Fitting a nanobody to the helices and loops of VP5

The surface this nanobody covered on VP5, a protein from the Microviridae, had two parts. One was a helix near the target's C-terminus, with exposed hydrophobic side chains among charged ones. The other was a stretch of loops and short helical turns from the middle of the chain, where an aromatic ring sat among small polar residues.

The target sequence was: MILNIYAIRDTKSGYMNPTFELNDAVAMRNFQYACQQTDSMLFACASDFELYQIGWYNTETGSIEDGIPHRFLCSGTDAVMAELNKKE

The starting nanobody, a VHH of 122 residues, was: QVQLVESGGGLVQAGGSLRLSCAASGLTLSSRLSGWFRQAPGKEREFVAAILADGEPLYADSVKGRFTISRDNSKNTQYLQMNSLKPEDTAVYYCAAPATSGPGGGRLFSYWGQGTQVTVSS

Residues are numbered sequentially along each chain, without an antibody numbering scheme. All the structures and binding effects here came from computation, and none from measurement.

In the starting model, the binder's Phe47, Leu58, Leu108 and Phe109 lay against the target's C-terminal helix, between them covering Met81, Glu83 and Leu84, while the binder's Glu44 rested on target Lys87. The target's Phe43 was met by binder Leu33, Pro98 and Leu108. In CDR2, Asp54 and Glu56 hydrogen-bonded to target Ser47, and in CDR3, Ala99 made a backbone hydrogen bond with target Thr38. A script chose the mutations, all in the binder, and each candidate was built on and compared with the current lead, initially the starting design.

The first candidate, L52P/D54I/F109W, underperformed in silico. The model could not place it confidently on VP5. In CDR2, Leu52 had only grazed target Ser47 and Thr77, but Asp54 had made a hydrogen bond to Ser47 that an isoleucine side chain cannot offer. Proline also restricts the backbone, and tryptophan needs more room than Phe109 had taken against target Leu84. Any of these could have been responsible.

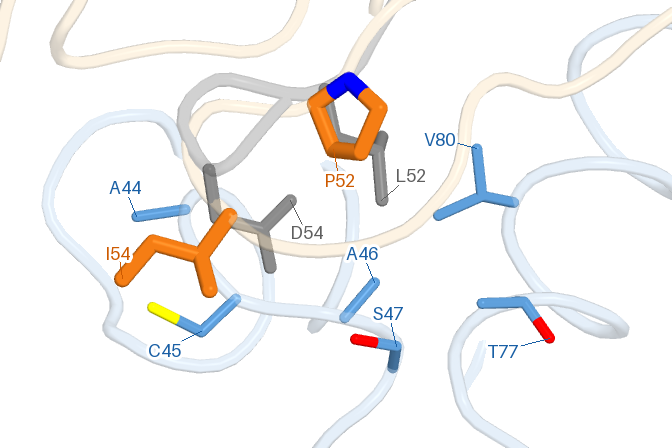
D54I and L52P near target Ala44 to Ser47, Thr77 and Val80, with old side chains in gray, new ones in orange and target residues in blue. The close-ups each come from a single predicted structure, whose polar contacts are dashed; a bond that most other predictions lack is treated as absent in the text.

For A53Q/D54N/P98T, the predicted effect was positive. Gln53 settled against target Ala44, which alanine had hardly reached. Asn54 kept the hydrogen bond to target Ser47, leaned on Cys45 and formed a backbone-to-backbone hydrogen bond with Ala44. Elsewhere, Thr98 touched target Thr38 and Phe43 more lightly than proline had, and the binder's Glu56 lost its bond to Ser47. The closer fit of CDR2 plausibly outweighed these losses, though no single mutation can be credited. This candidate became the current lead.

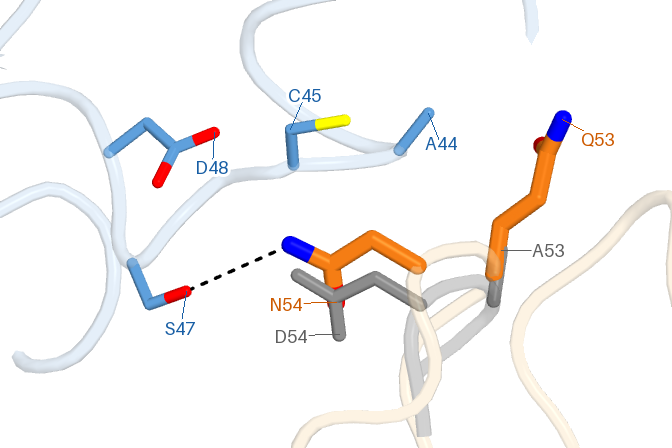
D54N and A53Q beside target Ala44, Cys45, Ser47 and Asp48.

F109Y made the nanobody less likely to bind, by the model. Phe109, in CDR3, had rested on target Leu84, and with tyrosine there no reliable pose emerged. The two side chains differ only by a hydroxyl, which suggests that this hydrophobic contact had little room for extra bulk or for a polar group needing a partner.

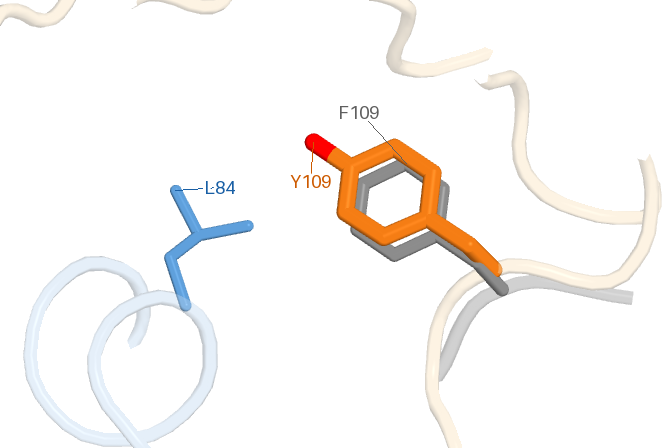
F109Y next to target Leu84.

E56S outperformed the current lead in silico by a wide margin. Glu56 had been lying against target Ser47 without bonding to it, whereas the shorter serine made a hydrogen bond there. The binder's Leu58 also gained contact with target Thr77. A small hydroxyl probably suited this close approach better than a long carboxylate, and shedding a negative charge near target Asp48 may have helped too. The mutation was carried forward.

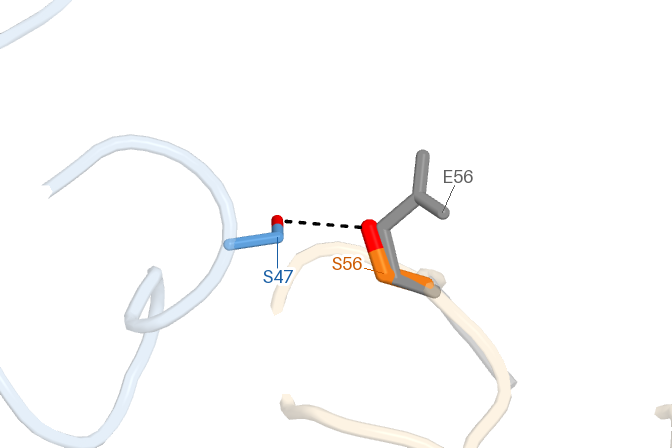
E56S next to target Ser47.

L52F had a strongly negative predicted effect. Leu52 had by now come to rest on target Ala46, and phenylalanine kept that contact while reaching Val80 as well. However, the binder's Asn54 lost its backbone bond to target Ala44, and its Leu58 came away from Thr77. The larger ring seems to have gained a contact at the cost of unseating its neighbours.

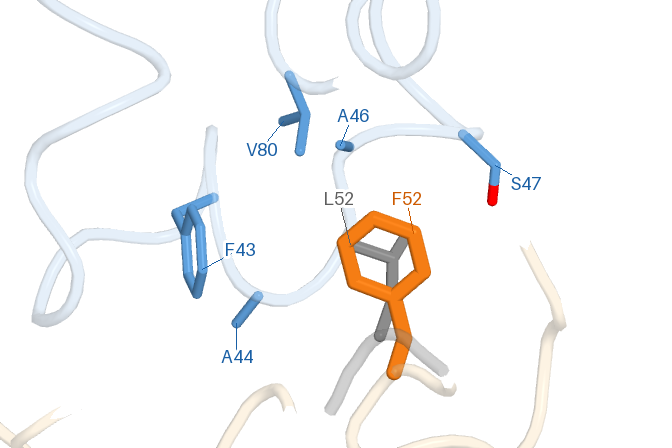
L52F among target Phe43, Ala44, Ala46, Ser47 and Val80.

With L52N/L58Y/S101Y, the nanobody was far less likely to bind, by the model, and had no dependable placement on the target. In the current lead, Leu52 had covered target Ala46, Leu58 had spanned Thr77, Val80 and Met81, and Ser101 had made a backbone hydrogen bond with Thr38. Replacing both leucines with more polar residues, one of them bulky, may have spoiled the hydrophobic face of CDR2, although the CDR3 mutation could also have contributed.

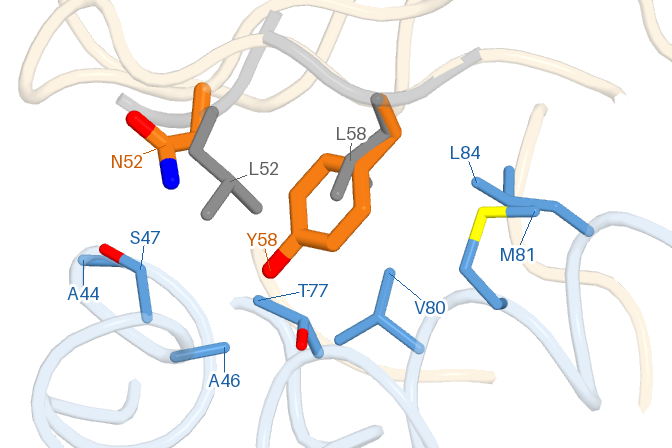
L58Y and L52N laid onto the earlier design's pose, near target Ala46, Ser47, Thr77, Val80 and Met81.

L58S, on its own, underperformed badly in silico. Where leucine had bridged target Thr77, Val80 and Met81, serine left the model without a convincing complex. It is too short and polar to cover that face of the helix, so this result pointed to Leu58 as an anchor of the interface.

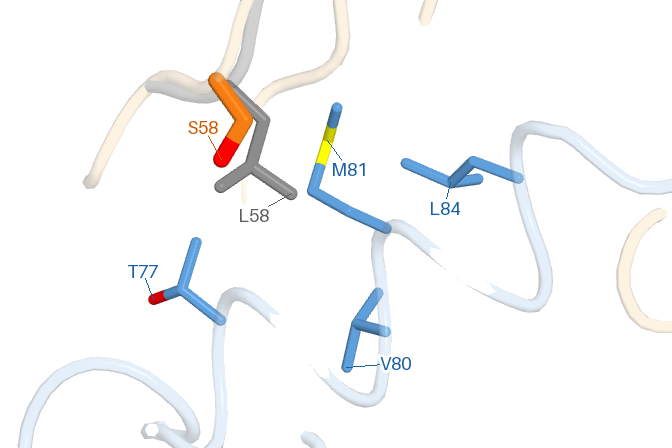
L58S facing target Thr77, Val80, Met81 and Leu84.

The predicted effect of L58N/G102S/P103Y was also strongly negative, again with no settled pose. Asparagine is close to leucine in size but puts a polar amide against the target helix, consistent with a need for hydrophobic character at binder position 58. The CDR3 mutations blurred that reading, since Gly102 had made a backbone hydrogen bond with target Thr38 and Pro103 had brushed Gln36 and Gln37.

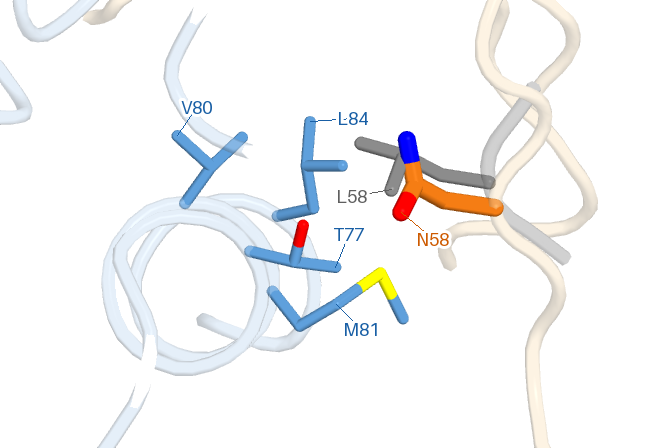
L58N facing target Thr77, Val80, Met81 and Leu84.

A99I/S101A/F109N left the binder much less likely to bind, by the model, which found no trustworthy arrangement for the pair. Ala99 and Ser101 had both made backbone hydrogen bonds with target Thr38, a kind of bond that can in principle survive a change of side chain. The loss of the Phe109 ring from target Leu84 was therefore a natural suspect, though it was not isolated here.

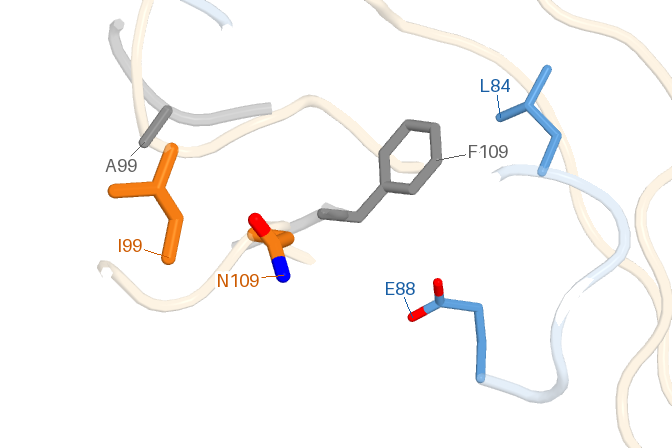
F109N and A99I laid onto the earlier design's pose, with target Leu84 and Glu88.

N54H/S56R/S101F underperformed the current lead in silico. The nanobody adopted a different pose, and the mutated positions gave up their bonds to target Ala44, Ser47 and Thr38. His54 instead lay on target Ser13 and Gly14 and hydrogen-bonded to the backbone of Tyr15, while Phe101 met target Phe20. Arg56 formed salt bridges with target Asp10 and Asp48 but also sat near the like charge of Lys12. The larger side chains may not have fitted the original site, and their new contacts evidently did not make up for it.

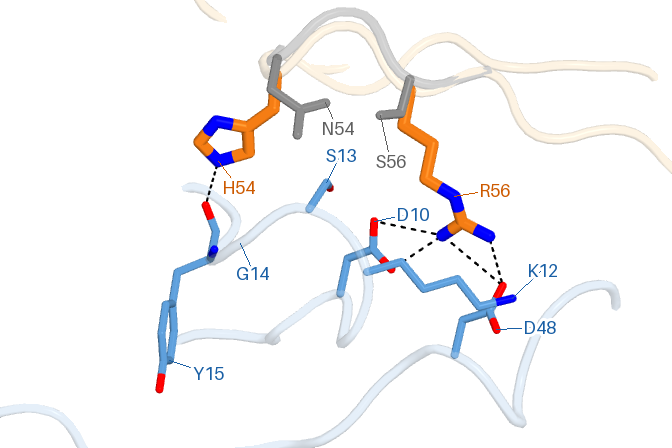
N54H and S56R, with the old binder laid onto the new pose, near target Asp10, Lys12 to Tyr15 and Asp48.

A50Y produced a large negative predicted effect. Ala50, at the start of CDR2, had only just touched target Leu84, and the tyrosine version could not be positioned with confidence. A light contact need not mean spare room: the alanine was probably leaving space for the target helix that an aromatic ring would fill.

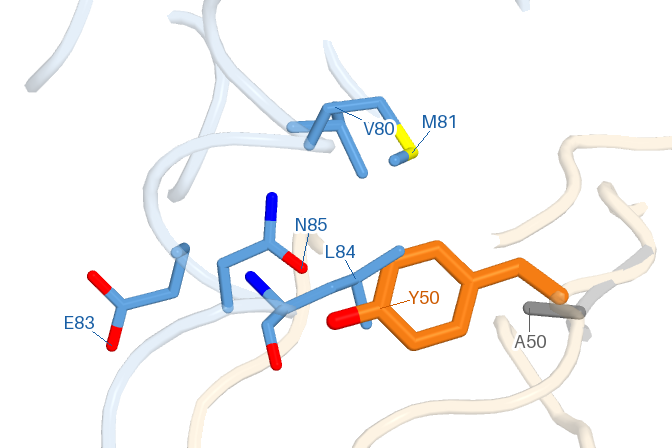
A50Y near target Val80, Met81, Glu83, Leu84 and Asn85.

In silico, Y59K/P103N/F109Y fell far short of the current lead and gave no clear pose. Tyr59 had merely skimmed target Met81, as Pro103 had Gln36 and Gln37, while Phe109 had sat on Leu84. Because F109Y had already unsettled the complex by itself, this candidate said little about the other two mutations.

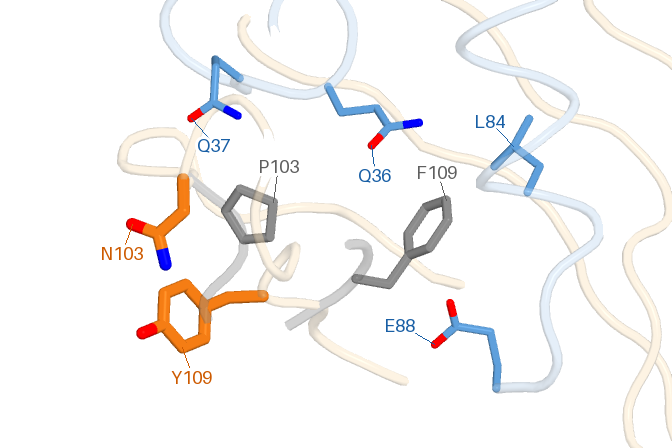
F109Y and P103N laid onto the earlier design's pose, with target Gln36, Gln37, Leu84 and Glu88.

P103R made the nanobody more likely to bind, by the model. In place of proline's faint contact with target Gln36 and Gln37, arginine reached to the C-terminal helix and formed a salt bridge with Glu83. A long, positively charged side chain suited this acidic neighbour of the hydrophobic patch, and the salt bridge likely explained the gain. Arg103 joined the current lead.

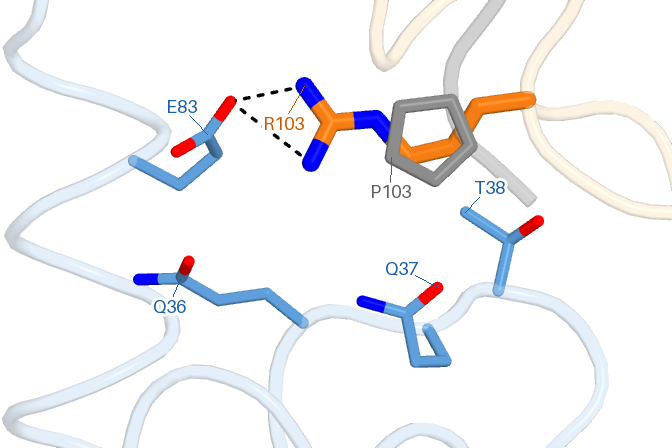
P103R with target Gln36, Gln37, Thr38 and Glu83.

Y59V/G102N/L108Y underperformed heavily in silico. Val59 grazed target Met81 as tyrosine had, and Asn102 preserved the backbone bond with Thr38. Tyr108 retained leucine's contacts with target Phe43, Glu83 and Leu84 and added Gln36 and Thr38. The contacts did not explain the drop, a reminder that touching more of the target does not ensure a better design.

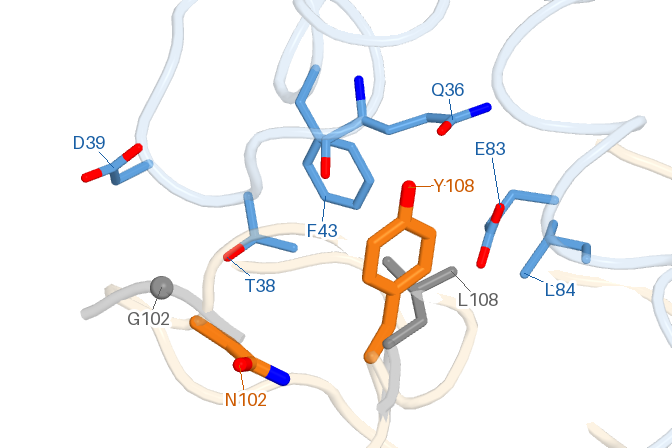
L108Y and G102N with target Gln36, Thr38, Asp39, Phe43, Glu83 and Leu84.

The predicted effect of L29F/A99D/T100P was positive. Position 29, in CDR1, had no lasting contact with VP5 before or after. Ala99 had slipped to a light touch on target Thr38, and Asp99 restored the backbone hydrogen bond there. Pro100 brushed target Thr38 as well as the Asp39 that threonine had grazed, and the binder's Arg103 gained contact with Gln37. Proline may have steadied CDR3 in a useful shape, but the mutations arrived together, and all three were kept.

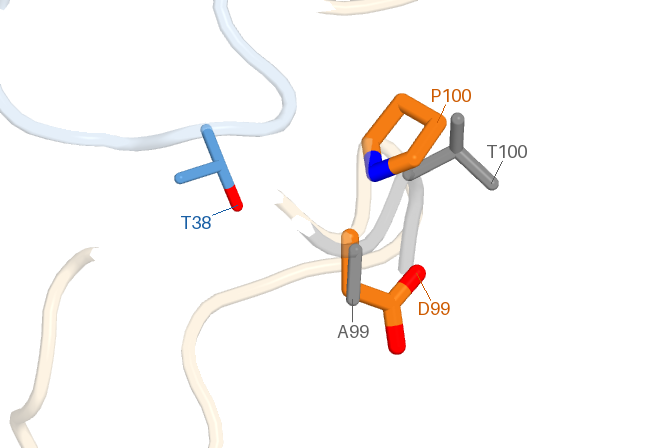
T100P and A99D near target Thr38.

P100L was less likely to bind than the current lead, by the model. Leucine still skimmed target Asp39 but no longer Thr38, and the effects spread along the loop. The binder's Thr98 came off target Thr38, and its Arg103 lost both its contact with Gln37 and a hydrogen bond to the backbone of Gln36. This supported the idea that proline mattered by holding its neighbours in place.

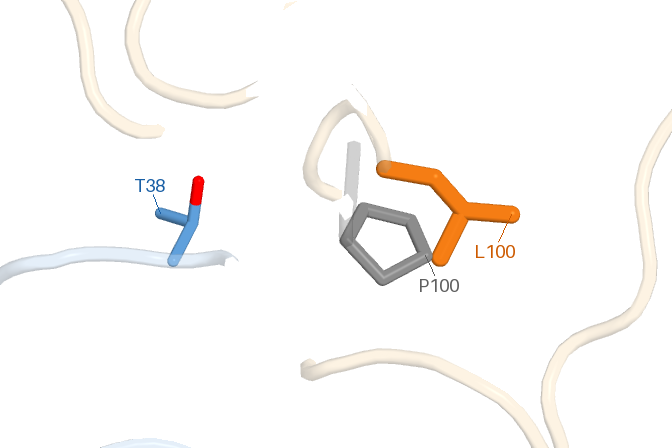
P100L near target Thr38.

For S101R, the predicted effect was essentially neutral. Serine by this point only brushed target Asp39, and arginine did the same, forming no salt bridge despite the opposite charge. The side chain probably had little part in the interface, and the current lead kept its serine.

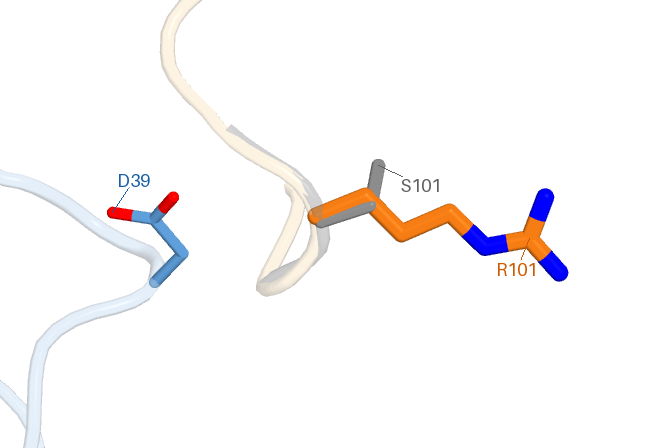
S101R near target Asp39.

The best design overall carried L29F/A53Q/D54N/E56S/P98T/A99D/T100P/P103R. It far outperformed the starting nanobody in silico, and its interface was modelled with confidence.

Its sequence was: QVQLVESGGGLVQAGGSLRLSCAASGLTFSSRLSGWFRQAPGKEREFVAAILQNGSPLYADSVKGRFTISRDNSKNTQYLQMNSLKPEDTAVYYCAATDPSGRGGGRLFSYWGQGTQVTVSS

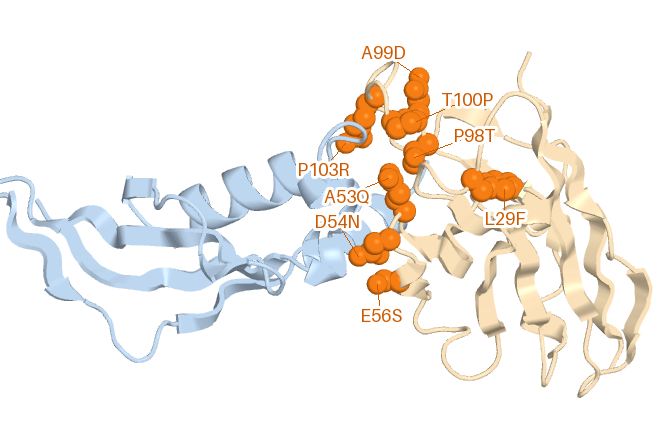
The whole final complex, with the target in pale blue, the binder in pale orange and the side chains that differ from the start as orange spheres.

For this surface of VP5, the predictions favored a closely fitted hydrophobic core. The binder's Leu58 covered target Thr77, Val80, Met81 and Leu84, joined on that helix by binder Phe47, Leu108 and Phe109, while binder Leu33, Thr98 and Leu108 surrounded target Phe43. Along target Ala44 to Ser47, they favored leucine at binder position 52, glutamine at 53 and compact, uncharged hydrogen-bonding residues at 54 and 56. In CDR3, they favored backbone bonds to target Thr38, proline at 100 and arginine at 103 to pair with target Glu83, with the binder's Arg107 also meeting target Glu88.

The predictions argued against a small polar residue at binder position 58, even an added hydroxyl on Phe109, aromatic bulk at 50 or 52, and trading Pro100 for leucine. They favored keeping the hydrophobic anchors as they were and refining the hydrogen bonds, charge pairing and loop shape around them.